# Minibinder design against a rubrerythrin diiron-binding domain

Target, a rubrerythrin diiron-binding domain-containing protein from Desulfobacterales: MFDLINSIKSIESVLDVAIWLEKKGREFYEKAVTSFQDDDLKSILLFLIDQEQKHEALYKELSSKITGTPAVQDALFGEYGMFIQLLVSEISESLKIEHALTRDQLIQTAIRFEKDTLLYFHEIKKLFHGDDSTVIQTICDEERNHIRLLMDARNAI

Starting binder, 66 residues: MASRRSKRREARFRRRFRQALRAIRNGDDDVAELLEELARYADGELGPRHQRLLEILLEAYEILRQ

A model of the two together, with the target as the first chain:
């Protein structure tokens, strides 16, 4: 991940980060689902795993369409790159889990992750147009729904 | 010399930016206070680059409070 953070200066590397985030979220949920036997939480985690897999595939498809990228990236990514570096650093820190999580800790970690990825996807959407922007907007809408789902689960205690 | 002072300002801005982002995610009561402090720091100590970062953070606040 550190190499991606330092090289966030092109559309291609921006999508590589998006793909990495979806993969890390899926891996986090896959590990969590093996640790809990609560039927409601397990069902939520399985749904989120499926969603993250679909989003990862969508970003990979988007990435496969990027060829001959224009060289306008450095001026575009100055301040933008700094924001992305700060955001990705925050996400990476929140995913450092060195011990078993309680149900509440898992849900809270998931909410933080989903919020941060929503912010990242919202910002990178600004770099795309037409159908490609619409794909990313759909992913943003689904990430917002993930946040609502997780907040509902937290409140059900 | 200028680089050393600039690095300290940059580190402080990054710390305060993370603090504000965490407060926004958590819905903490002090979000407005943290954003005002960050804005004063950016205007008085830093340039337009960090002012743009503040604008992005304010948009993030709007996105997440929905």

The target site is helical, with exposed hydrophobic residues (M82, F83, L86, L119) bordered by acidic ones (E79, E90, D116, E123) and basic ones (K115, K126, R144). The binder meets it with helices 1 and 3. Below, residues numbered up to 66 are the binder's, and higher numbers are the target's.

All structures and binding effects are computed estimates, untested by experiment. Each candidate is built on and compared with the best design so far, called the parent sequence.

## Helix 3 and the hydrophobic patch

The first candidate combines L53I, E59Y and A60V in helix 3. L53 rests on target M82 and F83, A60 rests on L119, and E59 hydrogen-bonds to H122 and forms a salt bridge with K126. The variant is predicted to associate far less readily than the parent sequence. No reliable bound arrangement emerges, so the cause is uncertain, though isoleucine and valine, both beta-branched, may fit this helix poorly.

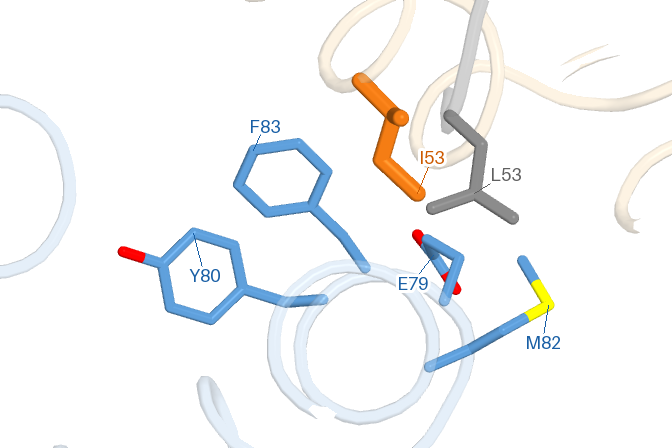
L53I near target E79, Y80, M82 and F83, with the old side chain gray, the new one orange and target residues blue. Only one of the repeated predictions is pictured each time, with dashes for its possible hydrogen bonds; the description keeps to bonds found in a majority of the models.

R18K, L53N and L64K alter residues that touch target L86, M82 and F83, and K115 and L119, respectively. The predicted consequence is greatly weakened binding. The model again cannot place the binder with confidence. Putting polar side chains in place of two interface leucines plausibly sacrifices hydrophobic burial.

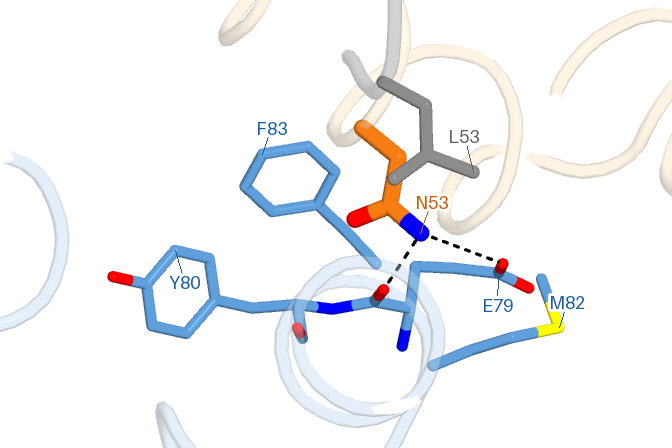
L53N near target E79, Y80, M82 and F83.

Next come F17W, where the phenylalanine lies against target F83 and L86, and R49K, where the arginine lies along E79 and M82. The result is predicted to be about as tight a binder as the parent sequence, which stays. Both new residues keep the same partners, suggesting that conserving aromatic character and charge is enough here.

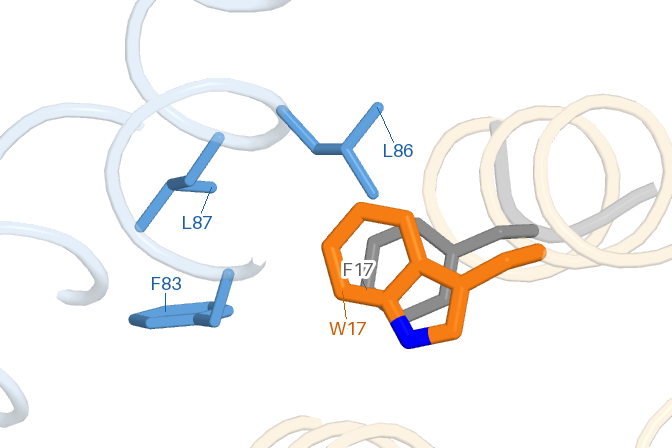
F17W near target F83, L86 and L87.

L21A shortens a leucine that grazes target L87, E90 and L119, while E59R reverses the charge facing H122 and K126. Modeled binding after these mutations is far worse than that of the parent sequence. There is no dependable complex to inspect, but repulsion from K126 and lost bulk at position 21 are both possible causes.

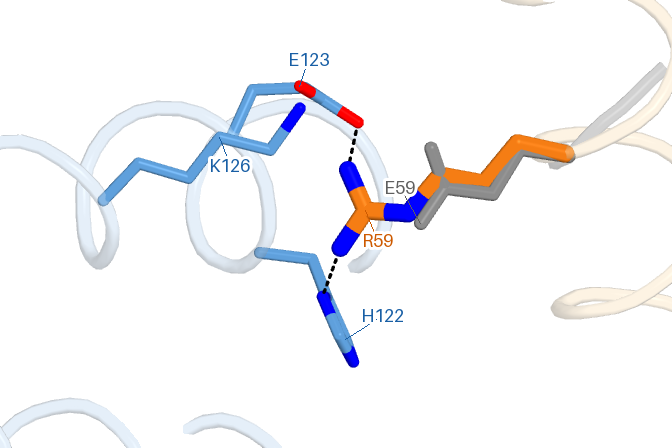
E59R near target H122, E123 and K126.

R49S shortens the side chain on target E79 and M82, and I56L reshapes one on F83. Set against the parent sequence, this variant has superior predicted binding, and both mutations are carried forward. S49 retains only E79, whereas L56 reaches Y80 as well as F83. Leucine may fit this aromatic pair better, although its effect is not isolated.

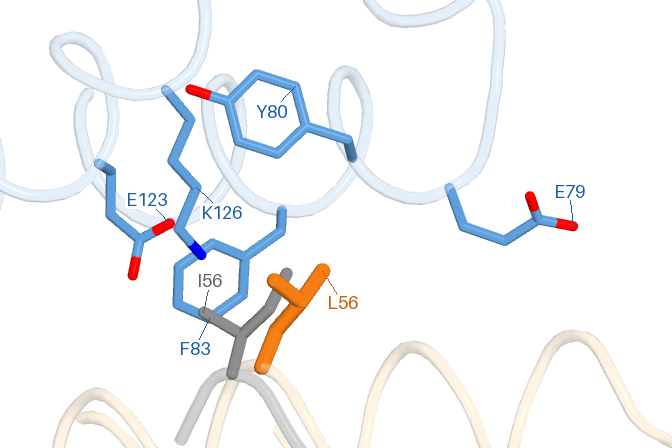
I56L near target E79, Y80, F83, E123 and K126.

Q51E changes a residue with no stable target contact, and L53M changes one that now touches E79 and F83. If both are made, the binder is expected to bind worse, so neither is kept. M53 trades F83 for M82, and E51 stays off the target. Across the interface, R25 loses its packing on E90 and its hydrogen bond to S94 but gains contacts with K115 and D116. The contacts give no clear cause.

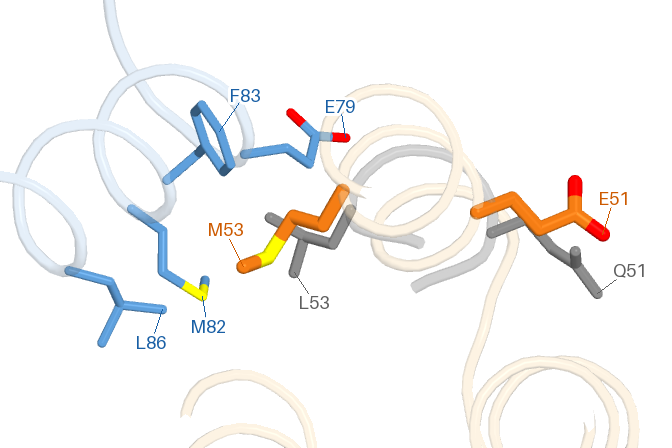
L53M and Q51E, with target E79, M82, F83 and L86.

## The edges of the interface

G27D and Q66E add acids to loops, where G27 brushes target R112 and Q66 rests on R144. The variant is predicted to associate less readily than the parent sequence. E66 gains a salt bridge with R144, while D27 finds no steady partner. An exposed salt bridge may be worth little, since water competes for both charges.

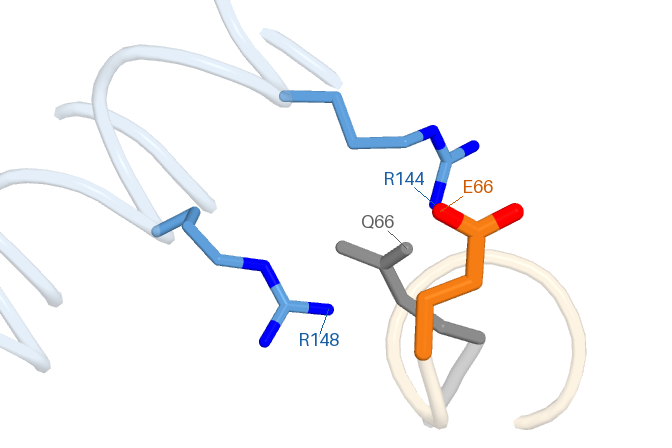
Q66E near target R144 and R148.

R12E changes a residue away from the target, L53M again replaces the leucine on E79 and F83, and I63Y enlarges a residue that touches L118 and H122 and shares a backbone hydrogen bond with R144. The computed consequence is strengthened binding, and all three enter the parent sequence. Y63 keeps those contacts, M53 lies on E79 and M82, and L57 now meets F83. The tyrosine ring may cover its patch better, but credit cannot be assigned. L53M has now appeared in both a loss and a gain.

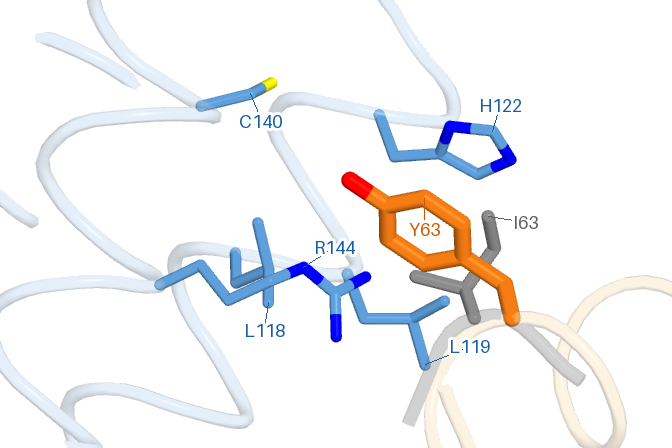
I63Y near target L118, L119, H122, C140 and R144.

The next candidate carries N26D, G27D and S49R. N26 skims target R112, G27 has no steady partner, and S49 touches E79. It is modeled as about as tight a binder as the parent sequence and is not adopted. D26 and D27 form salt bridges with R112 and K115, and R49 stays on E79, but R18 loses its salt bridge with E90. These gains and losses may cancel.

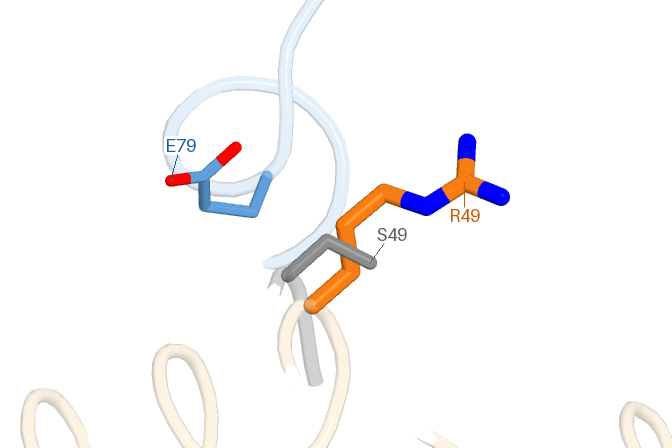
S49R beside target E79.

S49R, at the residue on target E79, is then paired with R14I, where the arginine lies on M82. Predicted binding is better than that of the parent sequence, and both mutations are kept. I14 packs against L86, while R49 only grazes E79. A hydrophobic side chain on an exposed leucine is the likelier source of the gain, though R14I is never tested alone.

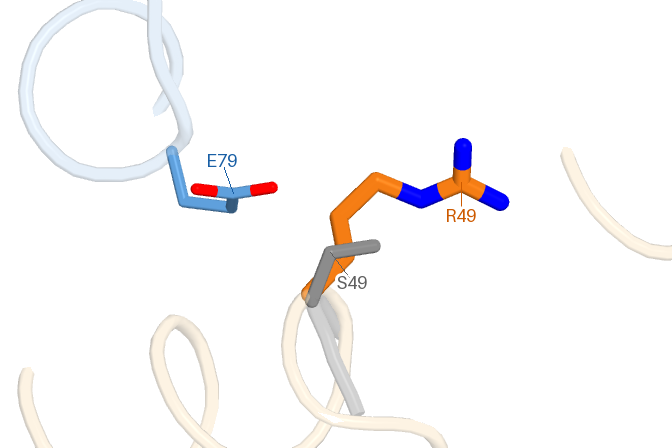
S49R next to target E79.

## The central contacts and their charged neighbors

L56S replaces the leucine on target Y80 and F83, and A60V enlarges the alanine on L119. Compared with the parent sequence, this variant has far inferior computed binding. S56 keeps F83 but loses Y80, while V60 still meets L119. Serine probably covers the aromatic pair poorly, and valine may crowd a close approach between helices.

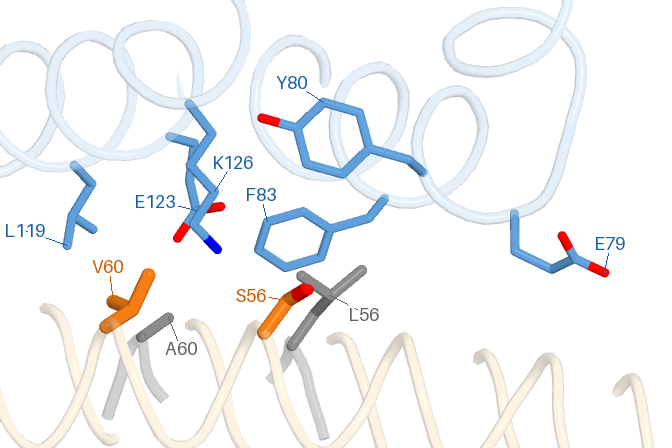
L56S and A60V near target E79, Y80, F83, L119, E123 and K126.

R18L and R25E replace two arginines in helix 1. R18 rests on target L86, hydrogen-bonds to S89 and pairs with E90. R25 forms salt bridges with E90 and D116, hydrogen-bonds to S94 and packs against E90 and I91. With these mutations, the binder is expected to bind far worse. L18 keeps only L86, and E25 puts negative charge beside E90 and D116, probably turning attraction into repulsion.

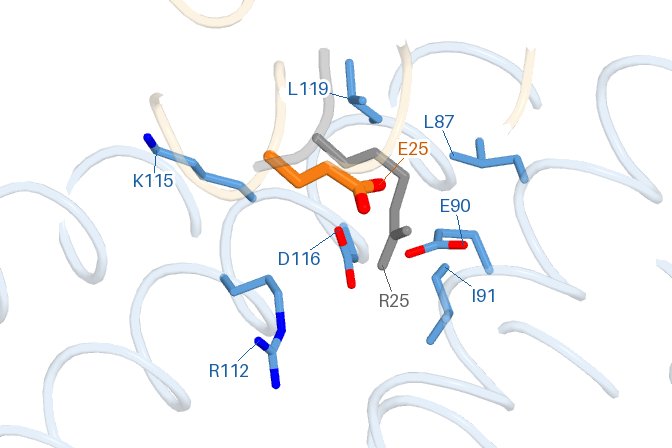
R25E near target L87, E90, I91, R112, K115, D116 and L119.

L21Q makes the residue on target L87 and E90 polar, while R25K keeps the positive charge facing E90 and D116. The variant is predicted to associate far less readily than the parent sequence. K25 preserves the salt bridges and the S94 hydrogen bond but leaves I91. Q21 leaves L87 and hydrogen-bonds to the L86 backbone. Retained charge apparently does not suffice, perhaps because hydrophobic packing is lost.

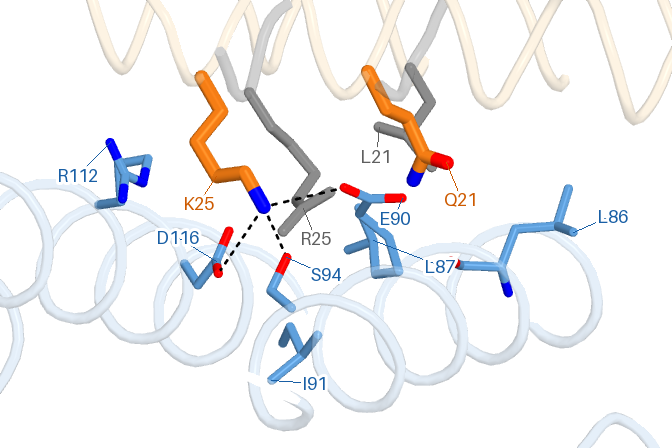
R25K and L21Q near target L86, L87, E90, I91, S94, R112 and D116.

R22Q neutralizes a salt-bridge partner of target E90, and E59K reverses the charge that engages H122 and K126. The modeled consequence is weakened binding. Q22 hardly reaches E90, and K59 has no lasting contact, even with acidic E123 nearby. The lost ion pairs probably account for the decline.

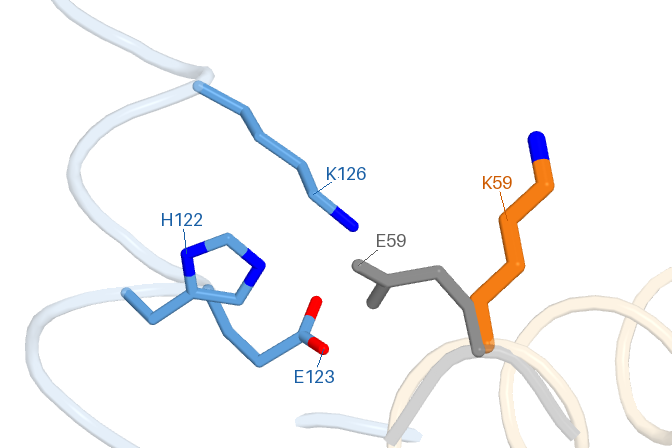
E59K near target H122, E123 and K126.

## Around target F83 and L86

F17Y adds a hydroxyl to the ring on target F83 and L86, and H50F changes a residue without steady target contact. The result is predicted to be a tighter binder than the parent sequence, and both mutations are carried forward. Y17 keeps the same partners and F50 stays off the target. Elsewhere, N26 gains a hydrogen bond to R112 and L56 reaches E79. A subtle shift in fit is possible, but the local contacts do not explain the gain.

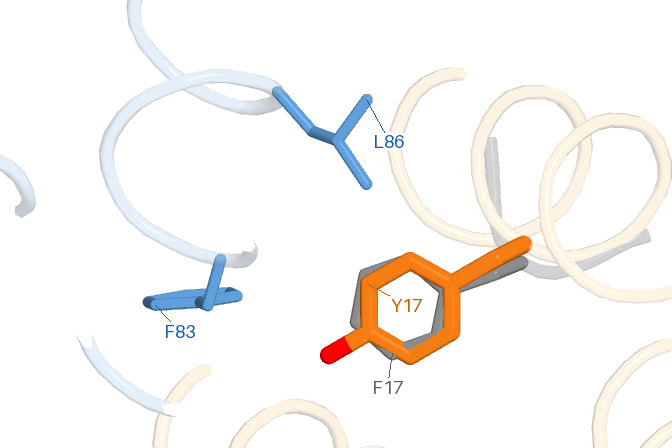
F17Y near target F83 and L86.

Y17I removes the ring on target F83 and L86, and A60I enlarges the alanine on L119. Computed binding is far worse than that of the parent sequence. I17 loses F83 and only brushes L86, while I60 touches F83, L119 and E123. The missing ring may be costly, and the extra bulk at position 60 may wedge the surfaces apart despite reaching more residues.

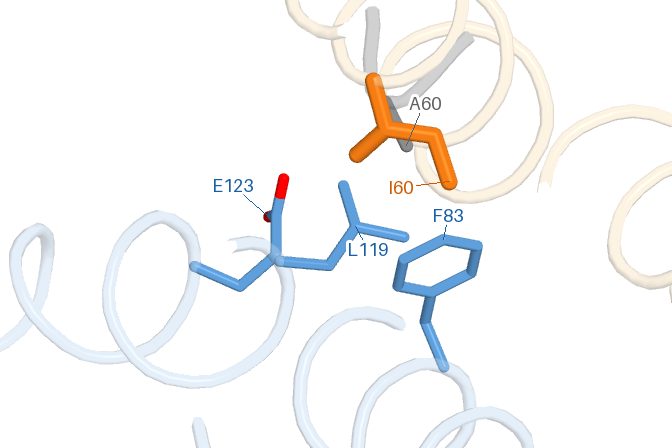
A60I near target F83, L119 and E123.

R18Q replaces the arginine on target L86, S89 and E90. It comes with L57Q and Q66N, at residues that lightly touch F83 and R144, respectively. Set against the parent sequence, the variant has far inferior predicted binding. Q18 keeps only L86, Q57 leaves the target, and N66 still grazes R144. Y63 also loses its backbone hydrogen bond with R144. The loss of R18's polar contacts is a likely contributor.

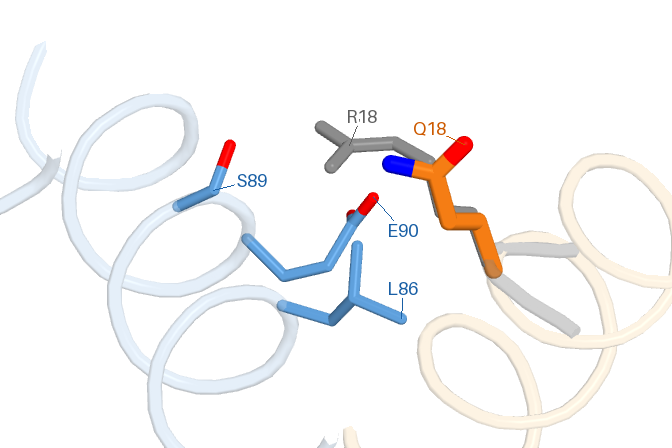
R18Q near target L86, S89 and E90.

## The resulting design

The best design carries R12E, R14I, F17Y, H50F, L53M, I56L and I63Y, with position 49 back to arginine. It is predicted to bind far better than the starting binder, through a confidently modeled interface.

Final sequence: MASRRSKRREAEFIRRYRQALRAIRNGDDDVAELLEELARYADGELGPRFQRMLELLLEAYEYLRQ

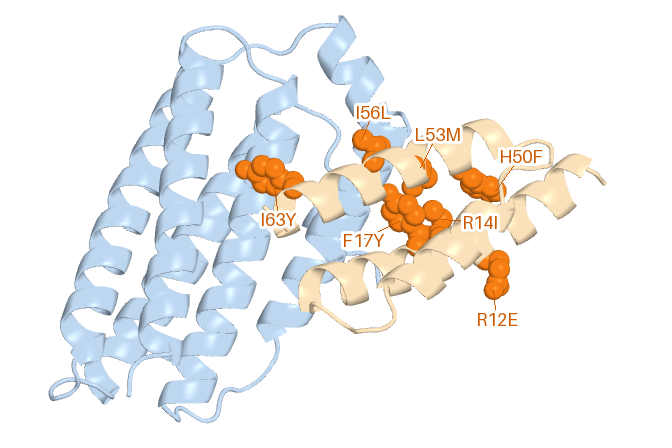
The final complex, with the target pale blue, the binder pale orange and side chains that differ from the start as orange spheres.

## What the target wants

Every candidate combines mutations, so preferences at single positions are inferences. On the hydrophobic patch, the predictions favor an aromatic residue at binder position 17 against target F83 and L86, isoleucine at 14 against L86, leucine at 21 against L87, and leucine at 56 against Y80 and F83. Methionine or leucine serves at 53. Toward target L118, L119 and H122, they favor a small alanine at 60, tyrosine at 63 and leucine at 64.

Among the charged contacts, the predictions favor arginines at 18, 22 and 25 around target E90, with R25 also reaching D116, and glutamate at 59 facing H122 and K126. Position 49 tolerates several side chains.

They disfavor beta-branched bulk at 60, polar replacements for the interface leucines, and loss of the arginines around E90, even to lysine. Added acids at 26, 27 and 66 can form salt bridges but bring no predicted benefit in the combinations tried.